# Antibody mutations against a glycerol dehydratase-reactivating factor subunit

The target is the probable glycerol dehydratase-reactivating factor small subunit from Citrobacter freundii.

Target sequence: MSLSSPGVHLFYHSRWQGTRVLDELCWGLEEQGVPCRAICCDDHDCALALGKLAAKSSTLRVGLGLNATGDIALTHAQLPEDRALVCGHTRAGTAQIRTLGANAGQLVKVLPFSEIK

Starting antibody Fv, with each chain numbered sequentially: VH: QVQLQQSGPRLVRPSQTLSLTCAISGDSITNSKADWSWIRQSPSRGLEWLGRTLVGKKVENDYAVSVKSRITVNPDTSRNQFTLQLNSVTPEDTALYYCARENLYDDDSYGEYLAYWGQGTLVTVSS VL: QSALTQPASVSGSPGQSITISCTGTSSDIRYSNAFNWYQQHPDKAPKVLLYEVSKRASGVSSRFSGSKSGNTASLTISGLQAEDQADYHCSSYNSNNEEVFGGGTKLTVL

The two are predicted to dock like this:
């Protein structure tokens, strides 16, 4: 089975469903030509934990987490469990949220997938 | 329309507990797209955010560092209200107290800010 | 004592433009674009005017505009009107993600 449309996964707390925050994150990724798959996950309080689950579930190995309090974490599946690449917060506003999504897309383009595991 | 109605005593003696209630109409305290906050205002310190409660799958509270050892914010879902308790008050806690609903991002608002405020309750801490 | 510094008062005549400044340190301004402005008339609760530096809340006149430069946000009121006489509060979010406010600015319309 080949993957035909890899994307960055966004795991988010259900309070954000249907919000502009999710749209801005995904629009930032799509501006970089990277599909976004948003998945609701209420099982974790920590944005980094959500981001790691998202990264591990993606063939691109990059994930975004958004917790109930508005913390956002961008991380990679190969990073240590306590390490994020970038942290953000919804209170930074829609422009910064859009930029975080775009940065996630740019990281996919520059991060190597060729490392032997 | 969303309205916040405050109640509680206006005079509290030093060392006692300040307790105020905010009743919500036109919205639910369990609205996952809102945070429910307490703010106070005094001539010497202006507006001060004190804390908030988010009522979702579980209750999550955040408190300002300046008061975190003395404050509790309690939601009451059956009465659609939330309370402020501030322990061990001093005259420095004399202020006009407000409850507020923090807007989360939505189609009519694209930012987080304190959108709906109660009428205010002036609390005097004096012997 | 306030986290953000505002002038204590400003004044202007009807039809003029005025600007109110709001300055903080980097620890009181965690996010460079997260400045809010509130208007407060006597004996009333604050009412949001601007958020994210320059975005107007629903129903707010285009006479209110916002900008920033570094750690200083500015609220500009053009075409000053008598009903603009009020207190104006800026806010930001500090390194603990707490909303912190300026000391407020009393605007007098002469």
């Amino acid at each position: 089975m080949s993957l035909s449309s890899p994307g960055v996964h966004l795991f988010y707390h259900s309070r954000w469903q249907g919000t502009r925050v999710l749209d801005e994150l995904c629009w930032g990724l799509e501006e970089q030509g990277v599909p976004c798959r948003a998945i609701c996950c209420d099982d974790h309080d920590c944005a980094l934990a959500l981001g790691k689950l998202a990264a591990k579930s993606s063939t691109l190995r990059v994930g975004l987490g958004l917790n109930a309090t508005g913390d956002i974490a961008l991380t990679h599946a190969q990073l240590p469990e306590d390490r994020a690449l970038v942290c953000g917060h919804t209170r930074a506003g829609t422009a910064q949220i859009r930029t975080l999504g775009a940065n996630a897309g740019q990281l996919v383009k520059v991060l190597p997938f060729s490392e032997i595991k | 329309q969303v309205q916040l109605q405050q109640s509680g005593p206006r005079l509290v003696r030093p060392s006692q507990t300040l307790s105020l209630t905010c009743a919500i109409s036109g919205d639910s305290i369990t609205n996952s797209k809102a945070d429910w906050s307490w703010i106070r205002q005094s001539p010497s310190r202006g507006l001060e955010w004190l804390g908030r409660t988010l009522v979702g799958k579980k209750v999550e509270n955040d408190y300002a560092v300046s008061v975190k050892s003395r404050i509790t914010v309690n939601p009451d879902t059956s009465r659609n209200q939330f309370t402020l308790q501030l322990n061990s008050v001093t005259p420095e806690d004399t202020a006009l107290y407000y409850c507020a609903r923090e807007n989360l991002y939505d189609d009519d608002s694209y930012g987080e800010y304190l959108a709906y405020w109660g009428q205010g309750t002036l609390v005097t801490v004096s012997s | 004592q306030s986290a953000l510094t505002q002038p204590a008062s400003v004044s202007g005549s009807p039809g003029q433009s005025i600007t109110i400044s709001c300055t903080g340190t980097s620890s009181d301004i965690r996010y460079s674009n997260a400045f809010n402005w509130y208007q407060q008339h006597p004996d009333k609760a604050p009412k949001v005017l601007l958020y994210e530096v320059s975005k107007r809340a629903s129903g707010v006149s285009s006479r209110f505009s916002g900008s920033k430069s570094g750690n200083t946000a500015s609220l500009t009121i053009s075409g000053l009107q008598a009903e603009d006489q009020a207190d104006y509060h800026c806010s930001s979010y500090n390194s603990n993600n707490e909303e912190v406010f300026g000391g407020g600015t009393k605007l007098t319309v002469l």

All structures and outcomes here come from computational predictions of the binding interface, not from measurements.

## Light Lys55Glu

Light Lys55Glu, in CDR-L2, is expected to make little difference against the starting design, which remains the reference. The lysine hydrogen bonds to target Thr94, while glutamate finds no stable partner. That bond appears dispensable, although shifts in heavy-chain contacts could mask its loss.

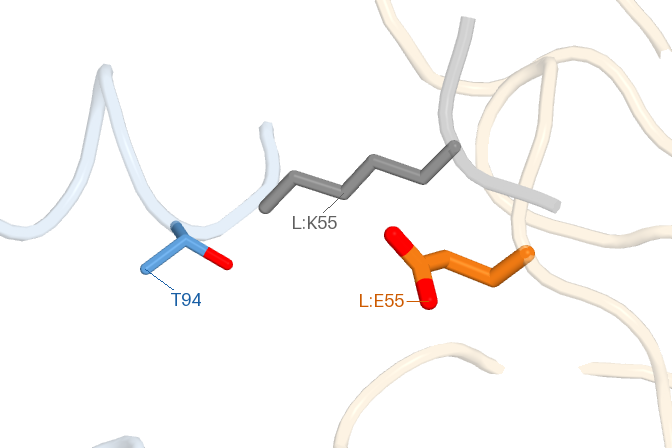
Light Lys55Glu beside target Thr94, with the old side chain gray, the new one orange and the target blue. Only one of the repeated predictions is pictured each time, with dashes for its possible hydrogen bonds; only those that persist from model to model count as bonds in the text.

## Light Asn97Gly

Light Asn97Gly is expected to hurt slightly and is dropped. The CDR-L3 asparagine only grazes target Asp71, His89 and Arg91, whereas glycine forms a backbone hydrogen bond to that arginine. The contacts do not explain the decline; added loop flexibility is one possibility.

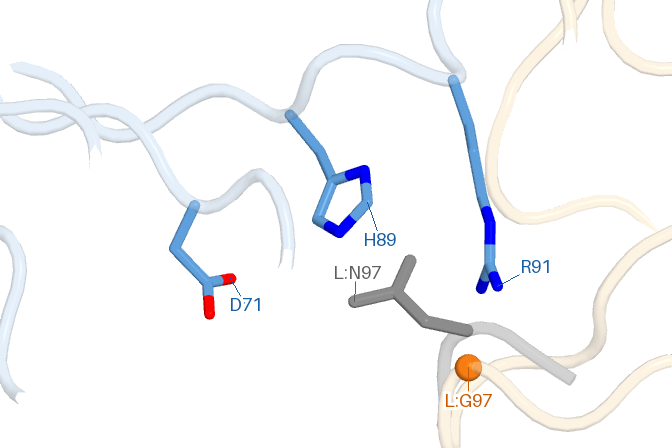
Light Asn97Gly with target Asp71, His89 and Arg91.

## Heavy Ser32Tyr

No real change is expected from heavy Ser32Tyr, so serine stays. Both residues lie against target Arg15 and hydrogen bond to it through the CDR-H1 backbone. Tyrosine also reaches target Ser14, but heavy Leu104 loses its packing with target Arg15 and Trp16, perhaps cancelling the gain.

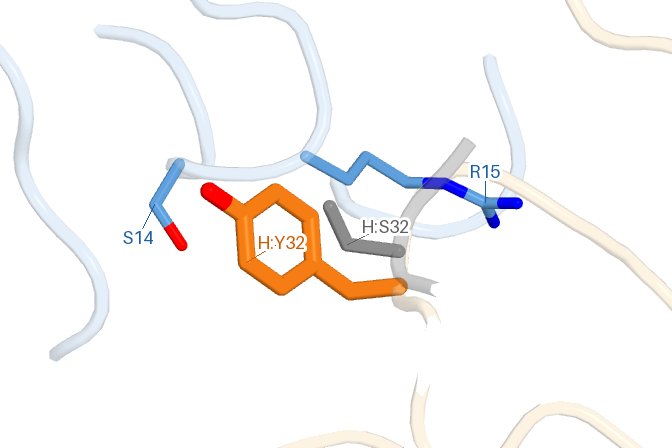
Heavy Ser32Tyr with target Ser14 and Arg15.

## Heavy Glu60Tyr + heavy Glu112Asp

Heavy Glu60Tyr + heavy Glu112Asp is expected to help, and this candidate becomes the reference. In CDR-H2, Glu60 places a negative charge near target Asp45. Tyrosine instead hydrogen bonds to that aspartate and rests against it and target Ala68 and Thr69. In CDR-H3, the shorter Asp112 keeps the salt bridge to target Arg91 but gives up a hydrogen bond to target Thr90. Relief of charge repulsion is a plausible reason for the gain, though neither mutation is tested alone.

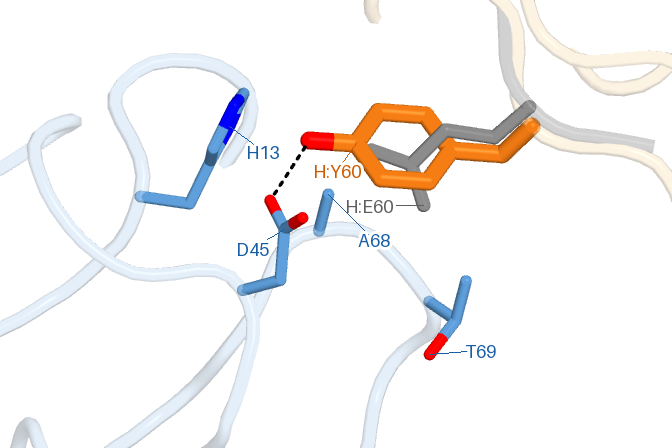
Heavy Glu60Tyr with target His13, Asp45, Ala68 and Thr69.

## Light Arg30Glu

The charge reversal light Arg30Glu is expected to be neutral and is not kept. Neither residue holds a contact with the target from this CDR-L1 position. New packing nearby, including light Asn33 against target Gln96, brings no net benefit.

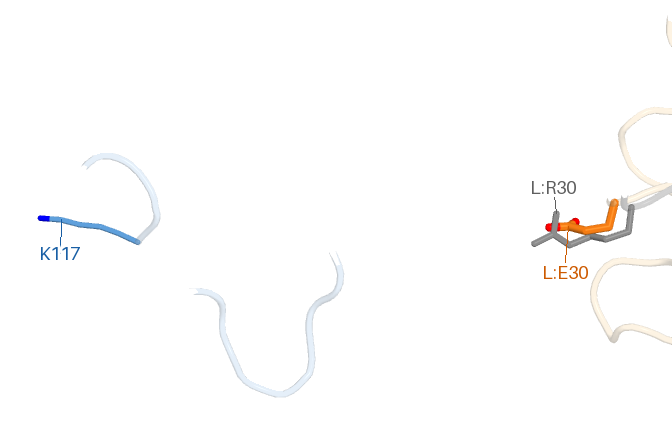
Light Arg30Glu with target Lys117.

## Light Phe35Val

Light Phe35Val is expected to hurt, though with some doubt, and the reference stands. Neither side chain engages the target, but light Glu52 loses a hydrogen bond to target Thr94. The phenylalanine may support the surrounding loops from its place in CDR-L1.

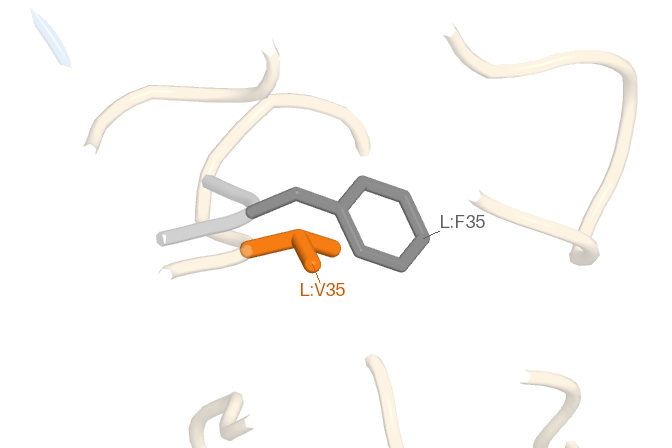
Light Phe35Val, with no target residue near enough to draw.

## Heavy Tyr110Glu

Heavy Tyr110Glu is expected to help slightly and joins the reference. The CDR-H3 tyrosine leans against target Arg20, and glutamate replaces that contact with a salt bridge. A complementary charge seems to suit this arginine a little better than an aromatic ring does.

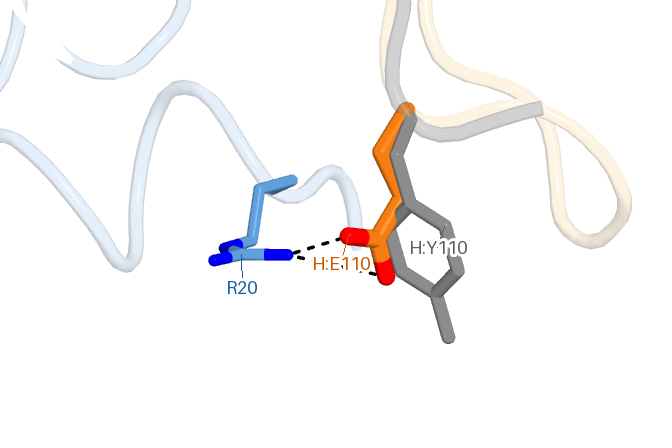
Heavy Tyr110Glu with target Arg20.

## Heavy Asp35Tyr

Heavy Asp35Tyr is expected to hurt badly and is rejected. From CDR-H1, the aspartate forms salt bridges with target Arg15 and Arg91, whereas tyrosine merely brushes target Arg15, Ala68 and Thr69. Heavy Ser32 and Leu54 also lose their packing with target Arg15. The likely cost is removing a charge shared by both arginines with too little in return.

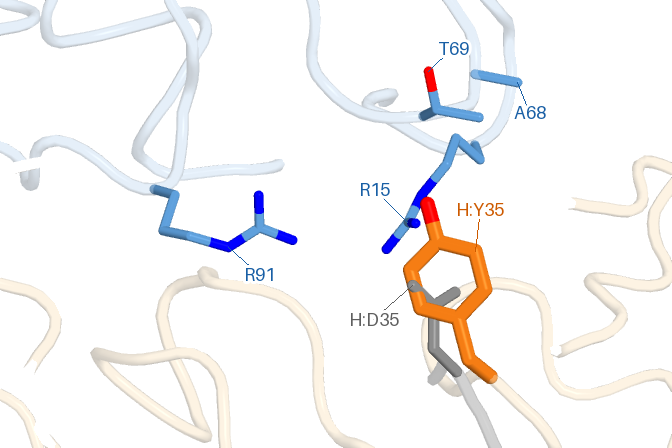
Heavy Asp35Tyr with target Arg15, Ala68, Thr69 and Arg91.

## Heavy Gly56Ser + light Phe35Val

Together, heavy Gly56Ser + light Phe35Val are expected neither to help nor to hurt, and neither is retained. Serine adds a hydrogen bond from CDR-H2 to target His13, where glycine has no lasting contact. Light position 35 again stays off the target. The new bond might offset a cost from valine, but the pair leaves that unresolved.

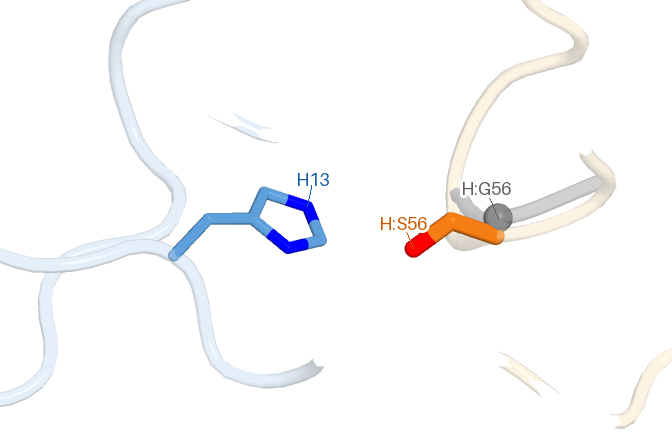
Heavy Gly56Ser with target His13.

## Heavy Tyr105Glu

Heavy Tyr105Glu is expected to hurt, so tyrosine remains. This CDR-H3 residue lies across target Thr19, Val21, Thr90 and Thr94 and hydrogen bonds to the Thr90 backbone. Glutamate only skims target Gly18. The uncharged patch, rich in methyl groups, probably favors a broad ring over a carboxylate.

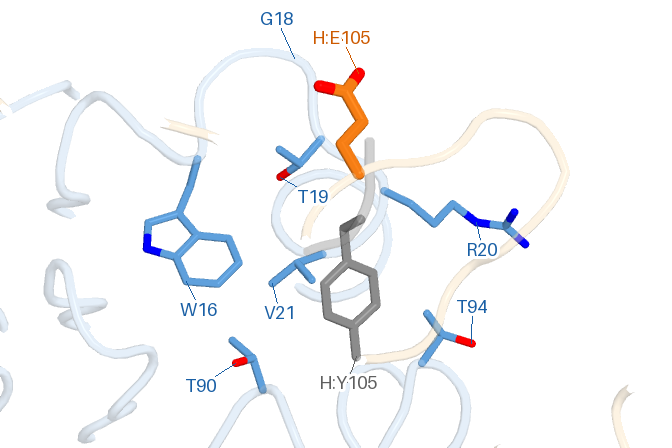
Heavy Tyr105Glu with target Gly18, Thr19, Val21, Thr90 and Thr94.

## Light Tyr31Gln + light Tyr93Asp

Little change is expected from light Tyr31Gln + light Tyr93Asp, and the reference holds. In CDR-L1, Tyr31 covers target His89, Arg91 and Ala92, while glutamine scarcely reaches target Gln96. In CDR-L3, aspartate sits against target Arg91 as tyrosine does. An acid near that arginine, or new heavy-chain contacts, may make up for the lost packing.

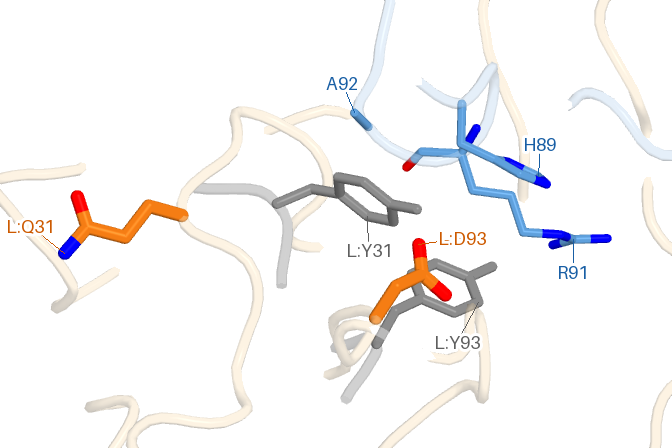
Light Tyr31Gln + light Tyr93Asp with target His89, Arg91 and Ala92.

## Heavy Leu104Phe + light Ala57Pro

The candidate with heavy Leu104Phe + light Ala57Pro is expected to hurt slightly and is set aside. In this reference the CDR-H3 leucine has only marginal contact with target Arg15, while phenylalanine settles against it and target Trp16. Light position 57, in CDR-L2, has no stable contact either way. The added packing does not explain the decline, and either mutation could be responsible.

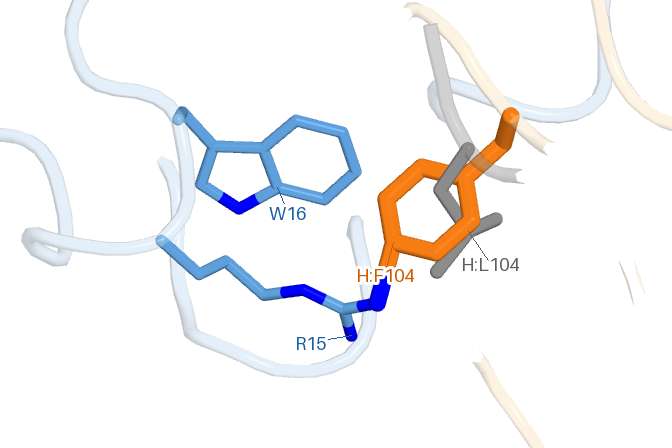
Heavy Leu104Phe with target Arg15 and Trp16.

## Heavy Arg52Glu + light Asn33Ile

Heavy Arg52Glu + light Asn33Ile is expected to leave things about even and is not adopted. The CDR-H2 mutation removes a positive charge near target Arg91, but glutamate gains no partner. In CDR-L1, isoleucine meets target Ala92 more firmly than asparagine does. Heavy Leu54 and Tyr60 lose contact with target Ala68 and Thr69, respectively, which may offset these gains.

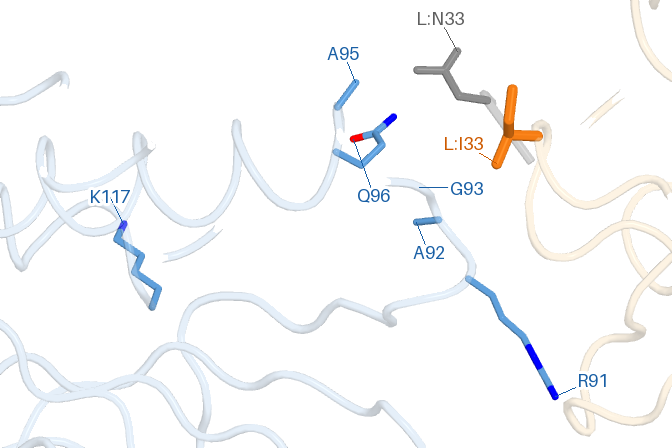
Light Asn33Ile with target Arg91, Ala92, Ala95 and Gln96.

## Heavy Tyr105Phe + light Ser32Asp

The expected effect of heavy Tyr105Phe + light Ser32Asp is negligible, leaving the reference unchanged. Phenylalanine keeps the packing with target Val21, Thr90 and Thr94 but lacks the bond to the Thr90 backbone. In CDR-L1, aspartate loses serine's hydrogen bond to target Gln96. Taken with heavy Tyr105Glu, this suggests that the ring matters more than its hydroxyl.

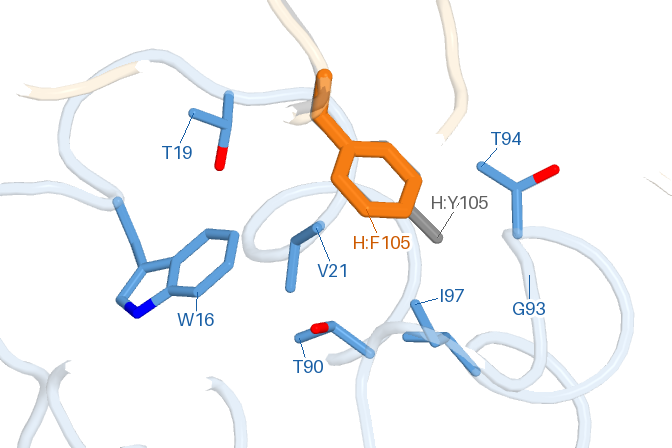
Heavy Tyr105Phe with target Trp16, Thr19, Val21, Thr90 and Thr94.

## Heavy Asp35Trp + light Tyr31Trp

Heavy Asp35Trp + light Tyr31Trp is expected to be roughly neutral and is not carried forward. Heavy Trp35 trades the salt bridges to target Arg15 and Arg91 for contact with target Thr69. Light Trp31 retains tyrosine's contacts and extends to target Gly88. Unlike heavy Asp35Tyr, this candidate tolerates losing the acid, perhaps because packing by one or both tryptophans compensates.

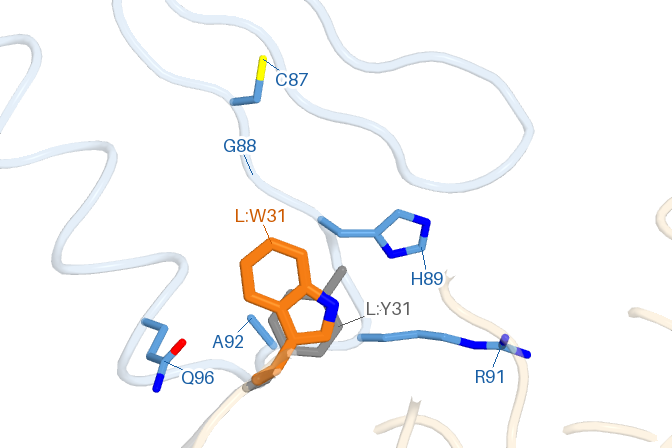
Light Tyr31Trp with target Gly88, His89, Arg91 and Ala92.

## Heavy Lys33Gly + heavy Tyr60Glu

Combining heavy Lys33Gly + heavy Tyr60Glu is expected to hurt slightly, and both are discarded. In CDR-H1, glycine loses lysine's hydrogen bond to the target Gln17 backbone and its contact with target Thr19. Glutamate gives up tyrosine's contacts and restores the like charge beside target Asp45. This fits a preference for tyrosine there without isolating it.

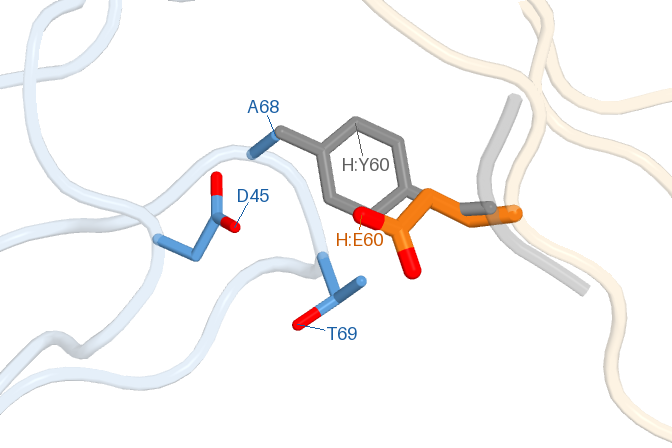
Heavy Tyr60Glu with target Asp45, Ala68 and Thr69.

## Heavy Asp112Trp

Heavy Asp112Trp is expected to help and enters the reference. Aspartate forms a salt bridge with target Arg91, whereas tryptophan lies against that arginine and hydrogen bonds to target Thr90. Heavy Leu104 also regains its packing with target Arg15 and Trp16. Since heavy Asp35 and Glu102 still pair with target Arg91, a broad ring that can donate a hydrogen bond probably adds more than another acid.

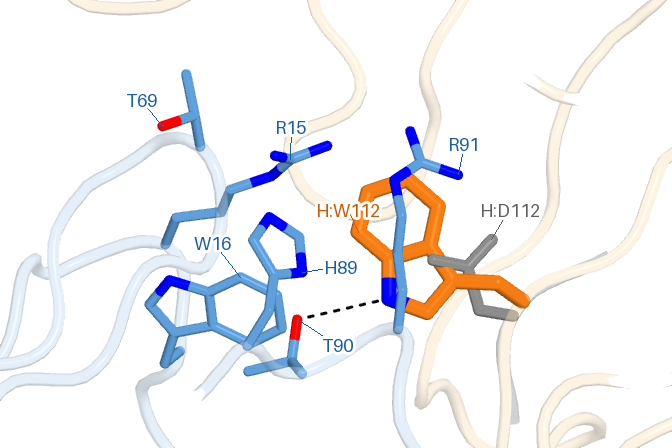
Heavy Asp112Trp with target Arg15, Trp16, Thr90 and Arg91.

## Heavy Glu60Tyr + heavy Tyr110Glu + heavy Glu112Trp

The best design overall carries heavy Glu60Tyr + heavy Tyr110Glu + heavy Glu112Trp. Together they are expected to help greatly relative to the start, and the interface is predicted with confidence.

Final sequence: VH: QVQLQQSGPRLVRPSQTLSLTCAISGDSITNSKADWSWIRQSPSRGLEWLGRTLVGKKVYNDYAVSVKSRITVNPDTSRNQFTLQLNSVTPEDTALYYCARENLYDDDSEGWYLAYWGQGTLVTVSS VL: QSALTQPASVSGSPGQSITISCTGTSSDIRYSNAFNWYQQHPDKAPKVLLYEVSKRASGVSSRFSGSKSGNTASLTISGLQAEDQADYHCSSYNSNNEEVFGGGTKLTVL

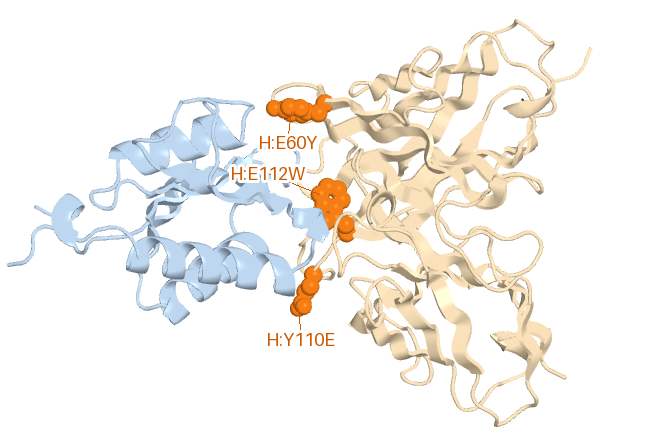
The final complex, with the target pale blue, the binder pale orange and side chains that differ from the start as orange spheres.

## What the predictions favor

The predictions favor a mix of acids and rings around the target's arginines. Heavy Asp35 pairs with target Arg15 and Arg91, heavy Glu102 with Arg91, and heavy Glu110, for a smaller gain, with target Arg20. With those acids present, tryptophan is preferred to aspartate at heavy 112. They also favor an aromatic at heavy 105 over target Val21, Thr90 and Thr94 and, less certainly, tyrosine at heavy 60 beside target Asp45.

The light chain meets the target from His89 to Gln96 and tolerates several substitutions, but no candidate that alters it is expected to help. The predictions argue against removing heavy Asp35 without compensation and against glutamate at heavy 105. Weaker cautions apply to glutamate at heavy 60, glycine at light 97 and valine at light 35.